# A nanobody against the CdiA tRNA nuclease, variant by variant

The target is a tRNA nuclease CdiA C-terminal domain-containing protein.

Target sequence: MAQSKHDVKVKEKANSLKRQGWKVKADVKGYDRPDPIGKYKRIPDIQAEKAGARKIIEVETKDTMKRDKKQHETFRRSAAHRKRTSFEIEEV

Starting nanobody, numbered sequentially along the chain: QVQLVESGGGLVQAGGSLRLSCAASGFTFTGSNRAWYRQAPGKEREWVAAISGGGRTAKYADSVKGRFTISRDNAKNTVYLQMNSLKPEDTAVYYCYVEYFDEYWGQGTQVTVSA

The two are predicted to dock like this:
């Protein structure tokens, strides 16, 4: 049962997107796993696609927000270079 | 200070196996992106495998799928690369890569696969 606040939030967000009709990949049980992104092959918490739109979503606690800044920069840059793509941070 | 030390490289016959280790000090791997890269003589460094911060997602370069397995042991603060069915084209220096506030690389461990 080693489920952290991070993992709970990832699953909740993934479930919500799926209910809204998104095709979801997520780093939690019950979902296809996300694809690596960028030069350094970073694996996001959630990837979602719907009708050509794309989302990259990271879940952060206040403790991890600073730790993962480089990762966020990669995902933000990746989203900026692709049409109809957003990068979002979900805070717990 | 953050340090990464790779070990487990060496000379092995084609078809053989090696297990690489990357031990970290100065931080805890939990939640950090972790990967293995390799660089063959005269070639650019290429990605081999990555494991998610939660350890639930592992992804591999096409050239190593089915033969290599990335894993982690958080208690030992160590990431592993199990390399099976080795081929001469796997010959390279293998580097551990970690993101923890900044980007960190190990010094590399040589893997040589002879025919």
């Amino acid at each position: 049962m080693a489920q952290s606040k991070h993992d709970v939030k990832v699953k909740e967000k993934a479930n919500s997107l799926k209910r809204q009709g998104w095709k979801v990949k997520a780093d939690v049980k019950g979902y296809d796993r996300p694809d690596p992104i960028g030069k350094y092959k970073r694996i996001p918490d959630i990837q979602a696609e719907k009708a050509g739109a794309r989302k990259i979503i990271e879940v952060e606690t206040k403790d991890t927000m600073k730790r993962d800044k480089k990762q966020h920069e990669t995902f933000r840059r990746s989203a900026a270079h692709r049409k109809r793509t957003s990068f979002e941070i979900e805070e717990v | 200070q953050v340090q990464l030390v790779e070990s487990g490289g060496g000379l092995v016959q084609a078809g053989g196996s090696l297990r690489l280790s990357c031990a970290a000090s100065g931080f805890t791997f939990t939640g950090s992106n972790r990967a293995w890269y390799r660089q063959a003589p005269g070639k650019e460094r290429e990605w081999v495998a990555a494991i998610s911060g939660g350890g639930r997602t592992a992804k591999y370069a096409d050239s190593v799928k089915g033969r290599f397995t990335i894993s982690r042991d958080n208690a030992k603060n160590t990431v592993y690369l199990q390399m099976n069915s080795l081929k001469p084209e796997d010959t390279a220096v293998y580097y551990c890569y970690v993101e923890y506030f900044d980007e960190y690389w190990g010094q590399g461990t040589q893997v040589t696969v002879s025919a």

Every structure and binding outcome here is a computational prediction, and none comes from an experiment.

## 1. T57R and F101Y

The binder's Thr57, in CDR2, hydrogen-bonds to target Asp27 and rests against Arg33 and Ile43. Its Phe101, in CDR3, lies on target Lys66 and Arg67. Is T57R with F101Y a gain-of-binding variant?

No, it is predicted to lose binding, and no reliable pose emerges. Arginine may be crowded and repelled beside target Arg33, but either mutation could be responsible. The starting design remains the parent sequence.

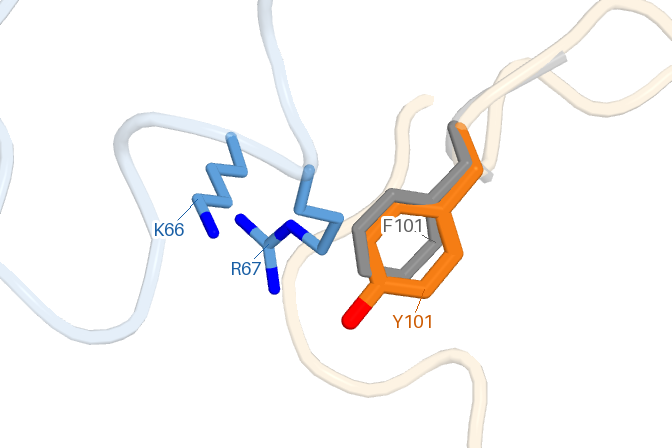
F101Y overlaid on the parent's pose near target Lys66 and Arg67, with the old side chain gray, the new one orange and target residues blue. In every panel, a dashed line is a polar contact in that particular model; the text counts only contacts that most of the models share.

## 2. T30R and Y97H

The backbone of binder Thr30, in CDR1, hydrogen-bonds to target Arg67, while binder Tyr97 sits against target Tyr40. Tighter or looser binding after T30R and Y97H?

Neither, really, in the prediction, so the parent stays. Arg30 keeps the backbone bond, which needs no particular side chain, and His97 still offers Tyr40 a ring.

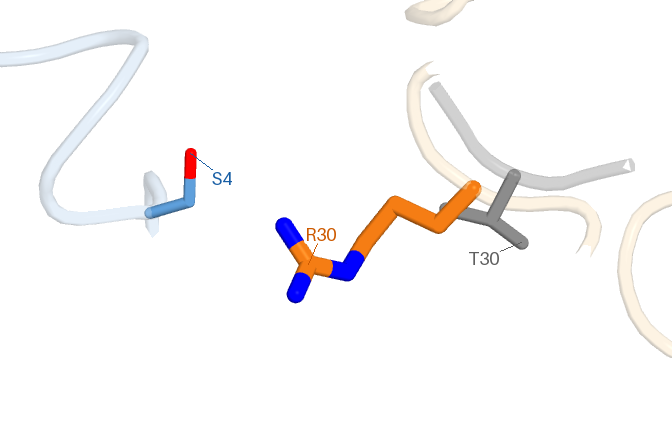
T30R, shown with target Ser4.

## 3. E99T

Binder Glu99, in CDR3, forms a salt bridge with target Arg42. How should we characterise the effect of E99T?

Neutral: predicted binding is unaltered, and the mutation is set aside. Thr99 hydrogen-bonds to Arg42 and touches target Lys70, which may make up for the lost charge pair.

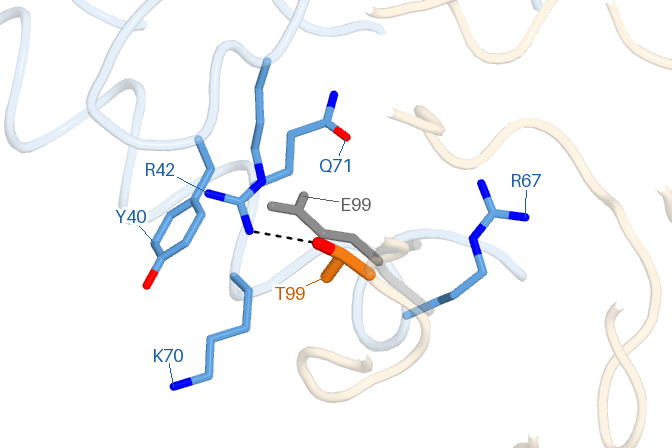
E99T among target Tyr40, Arg42, Arg67, Lys70 and Gln71.

## 4. R56D and T57L

Binder Arg56 forms a salt bridge with target Asp7 and hydrogen bonds with Asp27 and Arg33. Its neighbour Thr57 also bonds to Asp27. Do R56D and T57L make a weaker binder?

Yes, weaker by prediction, with no dependable pose. Aspartate would bring negative charge toward acidic target residues, and leucine lacks threonine's hydroxyl. Either could explain the loss.

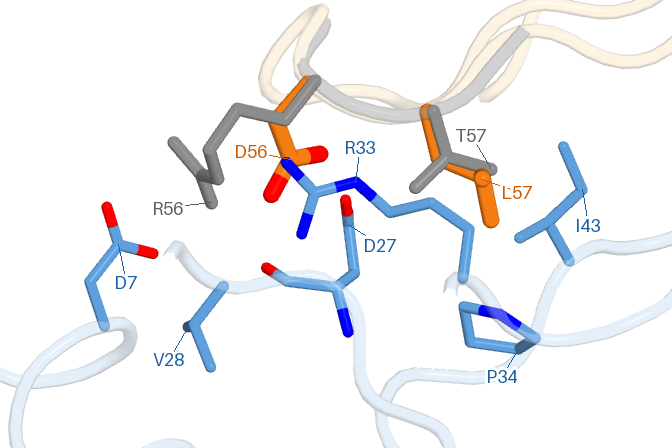
R56D and T57L overlaid on the parent's pose, near target Asp7, Asp27, Arg33 and Ile43.

## 5. G31Y, G54R and T57S

Binder Gly31 bonds through its backbone to target Arg67, Gly54 grazes target Asp27, and Thr57 bonds to that same aspartate. Does the G31Y, G54R, T57S variant show enhanced affinity over the parent sequence?

No, predicted affinity is diminished, and the placement is uncertain. Bulky replacements for glycine may strain the loops, and serine lacks threonine's methyl group for packing, but we cannot separate these effects.

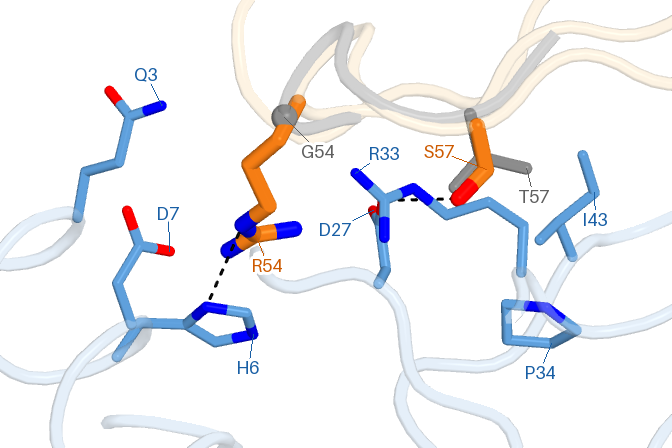
T57S and G54R near target Asp7, Asp27, Arg33 and Ile43.

## 6. S32T, A50K and R56P

Binder Ser32 just reaches target Arg67, Ala50 brushes target Lys41 and Ile43, and Arg56 engages target Asp7, Asp27 and Arg33. Are S32T, A50K and R56P together affinity-enhancing, affinity-reducing or affinity-neutral?

Affinity-reducing, as modelled, with no trustworthy pose. Lysine would add positive charge beside Lys41, and proline could distort CDR2; both are only possibilities. The parent sequence is still the starting design.

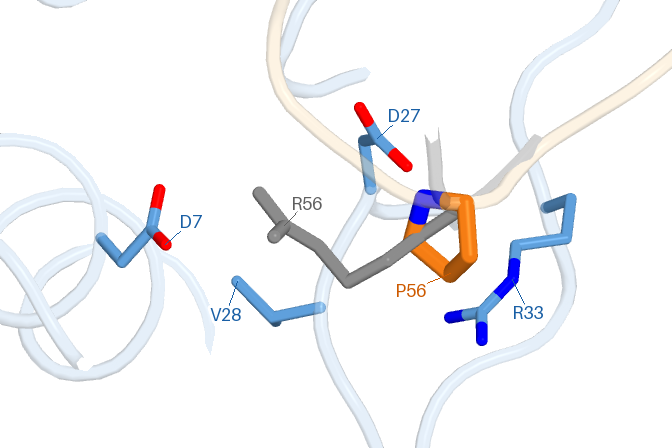
R56P overlaid on the parent's pose, with target Asp7, Asp27, Val28 and Arg33.

## 7. N33Q, F101Y and E103D

Binder Asn33 rests on target Arg42, and Phe101 on target Lys66 and Arg67. Binder Glu103 touches target Tyr40 and pairs with Arg42. Should N33Q, F101Y and E103D count as a gain of binding?

Yes, the predicted gain is large, and this becomes the parent sequence. Gln33, one carbon longer, hydrogen-bonds to the target backbone at Lys41 and Ile43. Tyr101 preserves the packing and a backbone-to-backbone bond with Arg67, while Asp103 pairs with target Lys70. Binder Glu99 also gains contacts at target Asp68 and Lys70, although binder Thr30 loses its bond to Arg67.

The new bonds plausibly anchor the binder better, but no single mutation can take the credit. Since F101Y is present here, T57R becomes the likelier culprit in variant 1.

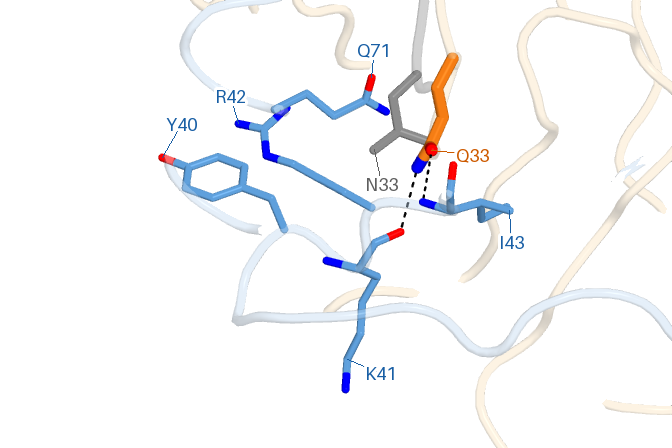
N33Q beside target Tyr40, Lys41, Arg42, Ile43 and Gln71.

## 8. K59W and Y101D

Binder Lys59 leans on target Pro36, and Tyr101 covers target Lys66 and Arg67. Tighter or looser after K59W and Y101D?

Much looser, the prediction says, and without a credible pose. Tryptophan may be too bulky at position 59, or aspartate too small to replace the ring at 101, despite its complementary charge.

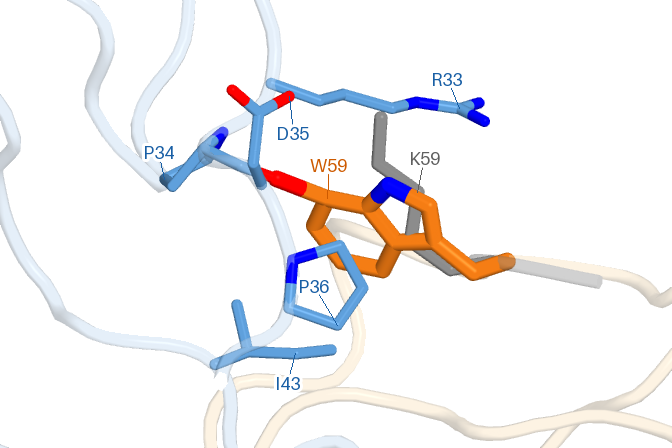
K59W near target Arg33, Pro34, Asp35, Pro36 and Ile43.

## 9. A50E and Y101K

Binder Ala50 lightly touches target Lys41 and Ile43, while Tyr101 lies along target Lys66 and Arg67. What is the effect of A50E with Y101K?

Strongly unfavourable: computed binding suffers, and the pose is unresolved. Glutamate may bury a charge in a tight space, and lysine would face positive target residues. Either or both could matter.

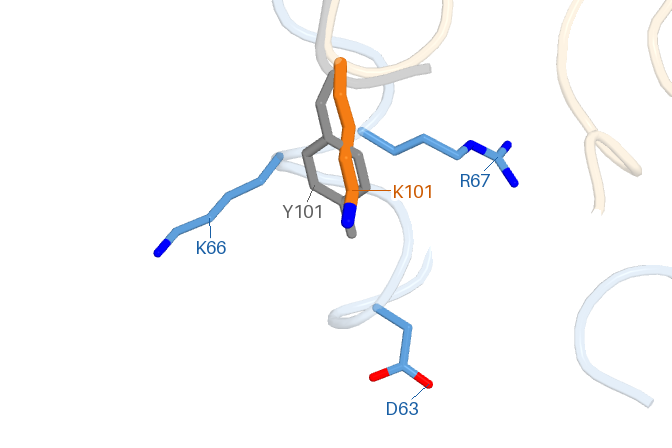
Y101K overlaid on the parent's pose, beside target Asp63, Lys66 and Arg67.

## 10. T57R

Binder Thr57 still bonds to target Asp27 and nestles against Arg33 and Ile43. Does T57R alone make the binder weaker?

Yes, far weaker in the model, with no reliable pose. This time the mutation is isolated. The site seems to need a compact side chain that can both hydrogen-bond and pack, which would also fit the losses in variants carrying leucine or serine.

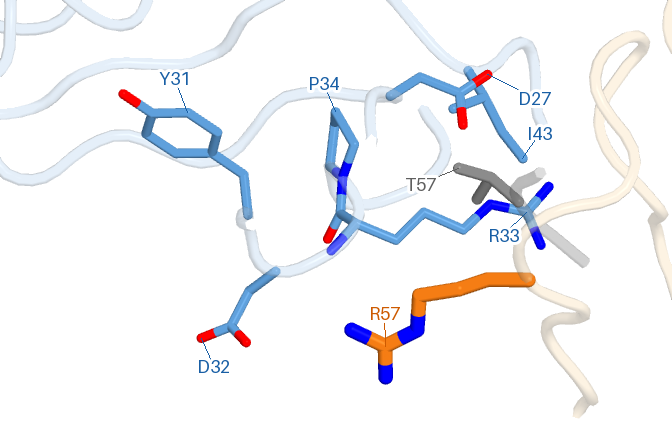
T57R among target Asp27, Tyr31, Arg33, Pro34 and Ile43.

## 11. Y101I

The ring of binder Tyr101 packs against target Lys66 and Arg67. Does Y101I enhance affinity over the parent sequence?

No, expected affinity is diminished. Ile101 only skims Lys66, Arg67 and Lys70, and the backbone bond to Arg67 disappears, as does binder Tyr97's bond to target Arg42. Hydrophobicity alone appears insufficient: a flat aromatic ring probably suits these long, positively charged side chains better.

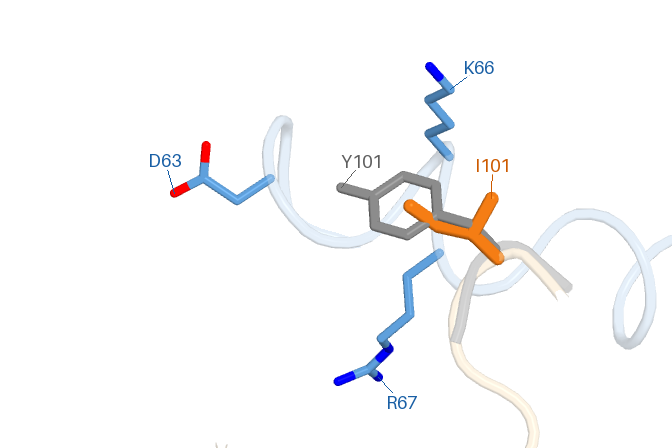
Y101I beside target Asp63, Lys66 and Arg67.

## 12. G54R and T57I

Binder Gly54 grazes target Gln3 and Asp27, and Thr57 hydrogen-bonds to Asp27. Where do G54R and T57I belong: affinity-enhancing, affinity-reducing or affinity-neutral?

They are predicted to be sharply affinity-reducing, with no convincing pose. Isoleucine keeps threonine's branching but lacks its hydroxyl. That may matter, though Arg54 could also be at fault.

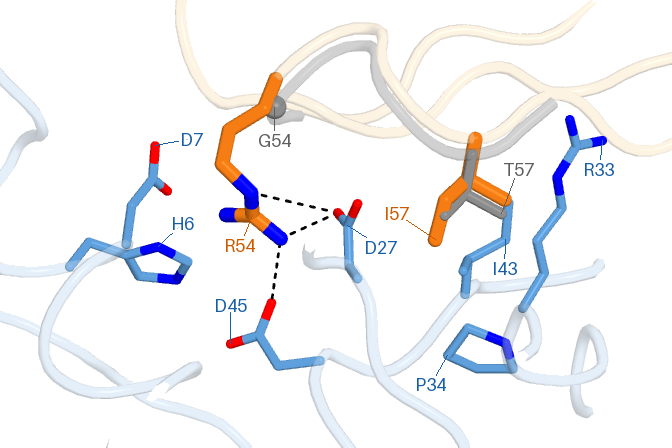
T57I and G54R near target Asp7, Asp27, Arg33 and Ile43.

## 13. Y97F

Binder Tyr97 packs against target Tyr40 and hydrogen-bonds to target Arg42. Is Y97F a gain-of-binding variant?

No, the predicted effect is neutral, and Tyr97 stays. Phe97 loses the hydrogen bond but keeps the packing, while binder Trp105 gains contact with Tyr40. As with histidine earlier, a ring seems sufficient.

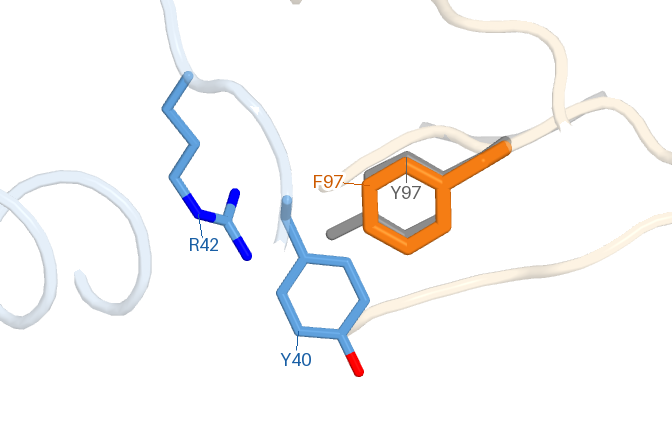
Y97F with target Tyr40 and Arg42.

## 14. D103H

Binder Asp103 forms a salt bridge with target Lys70. Tighter or looser after D103H?

Neither, as computed, so Asp103 is retained. His103 packs against target Tyr40 and Lys70, perhaps offsetting the lost salt bridge and the hydrogen bonds that binder Tyr97 and Glu99 give up.

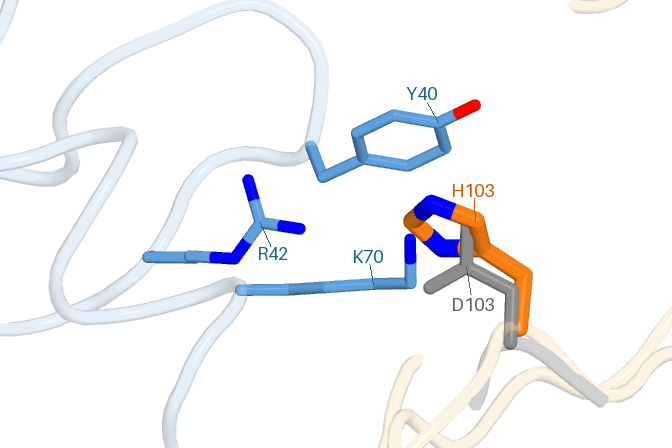
D103H among target Tyr40, Arg42 and Lys70.

## 15. R56Q

Binder Arg56 pairs with target Asp7 and hydrogen-bonds to target Asp27 and Arg33. How would you characterise R56Q?

Neutral: modelled binding is about the same, and the parent stands. Gln56 bonds through its backbone to Asp27 and Arg33, and packs against Asp27 and Val28. The Asp7 salt bridge therefore looks dispensable.

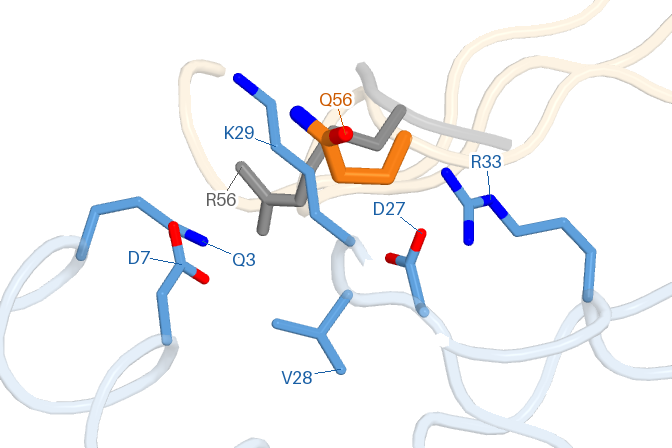
R56Q near target Asp7, Asp27, Val28, Lys29 and Arg33.

## 16. G54S

Binder Gly54 makes only glancing contact with target Gln3 and Asp27. Does G54S make this a weaker binder?

No, a stronger one by prediction, and it becomes the parent sequence. Ser54 hydrogen-bonds to Asp27, joining binder Ser52 and Thr57, and binder Arg56 gains packing with target Val28. A small hydroxyl probably reaches the aspartate without the crowding that arginine may have caused.

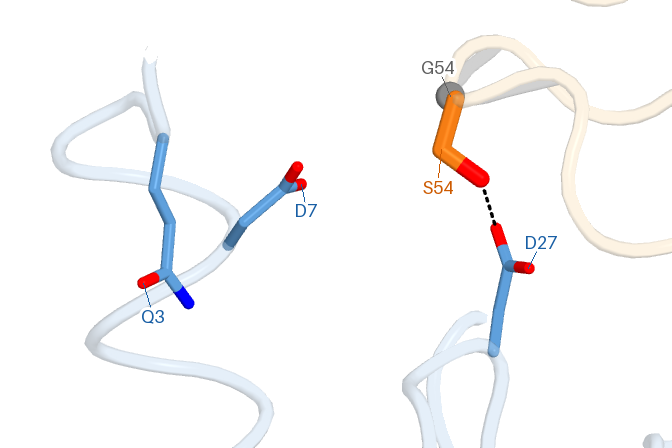
G54S with target Gln3, Asp7 and Asp27.

## 17. R56Y

Binder Arg56 now pairs with target Asp7, touches Val28 and bonds through its backbone to Arg33. Does the R56Y variant show enhanced affinity?

Yes, predicted affinity is enhanced, and the mutation is carried forward. Tyr56 lies across target Asp27, Val28, Lys29 and Arg33, keeps the backbone bond, and adds a hydrogen bond to the backbone of target Tyr31. Binder Thr57 also gains contact with target Pro34. Covering this loop seems worth more than the salt bridge, with tyrosine supplying more surface than glutamine did.

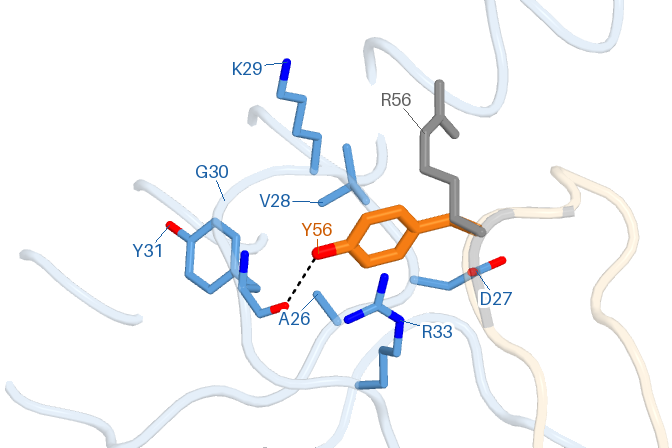
R56Y beside the target stretch from Ala26 to Tyr31, and Arg33.

## 18. S32V and E99T

Binder Ser32 scarcely meets target Arg67. Binder Glu99 pairs with target Arg42, packs against Asp68 and Lys70, and bonds to the backbone of Lys70 and Gln71. Are S32V and E99T affinity-enhancing, affinity-reducing or affinity-neutral?

Affinity-enhancing in the prediction, giving a new parent sequence. Val32 packs against Arg67, Thr99 hydrogen-bonds to Arg42 and touches Lys70, and binder Asp103 adds a salt bridge with Arg42. Valine's nonpolar surface may suit the arginine's hydrocarbon stem. E99T alone was neutral, but in a different parent, so the credit stays with the pair.

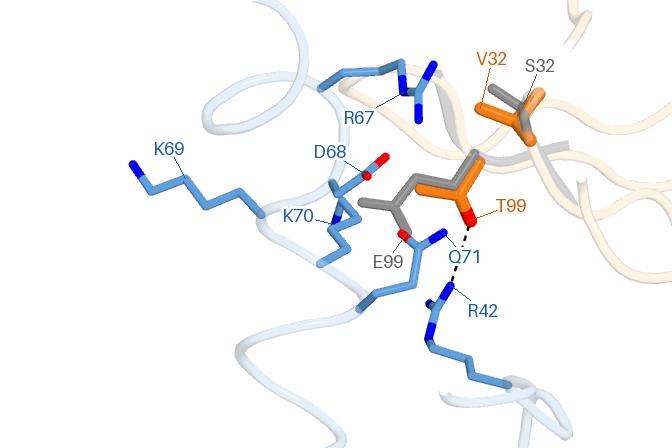
E99T and S32V near target Arg42, Arg67, Asp68, Lys70 and Gln71.

## 19. A50P

Binder Ala50 sits at the edge of contact with target Lys41 and Ile43. Should A50P be considered a gain-of-binding variant?

No, binding is predicted to be about unchanged, so Ala50 stays. Pro50 packs against Ile43, but the added contact brings no evident benefit.

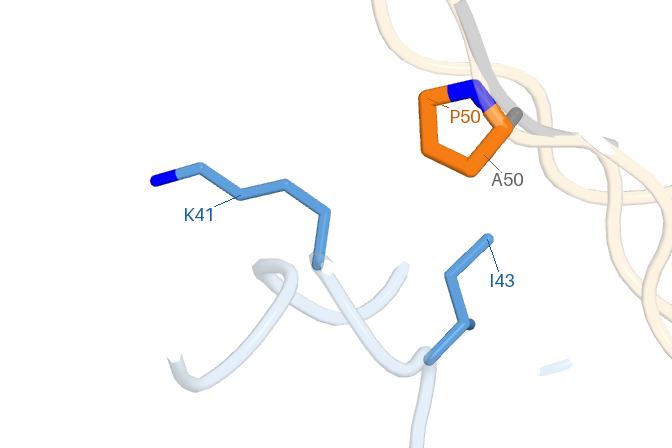
A50P with target Lys41 and Ile43.

## What this target wants from a binder

The best design is variant 18, which carries S32V, N33Q, G54S, R56Y, E99T, F101Y and E103D. It is predicted to bind far better than the starting nanobody, and its interface is modelled with confidence.

Final sequence: QVQLVESGGGLVQAGGSLRLSCAASGFTFTGVQRAWYRQAPGKEREWVAAISGSGYTAKYADSVKGRFTISRDNAKNTVYLQMNSLKPEDTAVYYCYVTYYDDYWGQGTQVTVSA

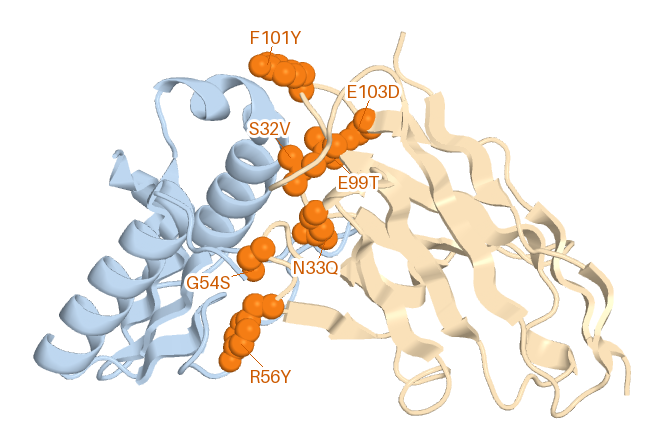
The final complex, with the target pale blue, the binder pale orange and side chains that differ from the start as orange spheres.

Around target Asp27, the predictions favour small hydroxyl side chains in CDR2: Ser52, Ser54 and especially Thr57. Every variant that replaced Thr57 fared worse, although only arginine was tried alone. Next door, they favour binder Tyr56 spread over the target loop from Asp27 to Arg33.

At target Tyr40 to Ile43, the favoured design reaches the backbone with Gln33 and sets a ring at binder position 97 against Tyr40. At target Lys66 and Arg67, the predictions favour an aromatic at binder position 101, accompanied by Val32 and Tyr100. Binder Thr99, Asp102 and Asp103 supply polar and acidic partners for target Arg42 and Lys70, though the salt bridges tested at binder positions 56, 99 and 103 all appear replaceable.

The predictions argue against replacing Thr57 or removing the ring at position 101. Less certainly, since these mutations came only in combinations, they discourage charge at binder position 50, arginine at 54, aspartate or proline at 56, and large aromatics at 31 or 59.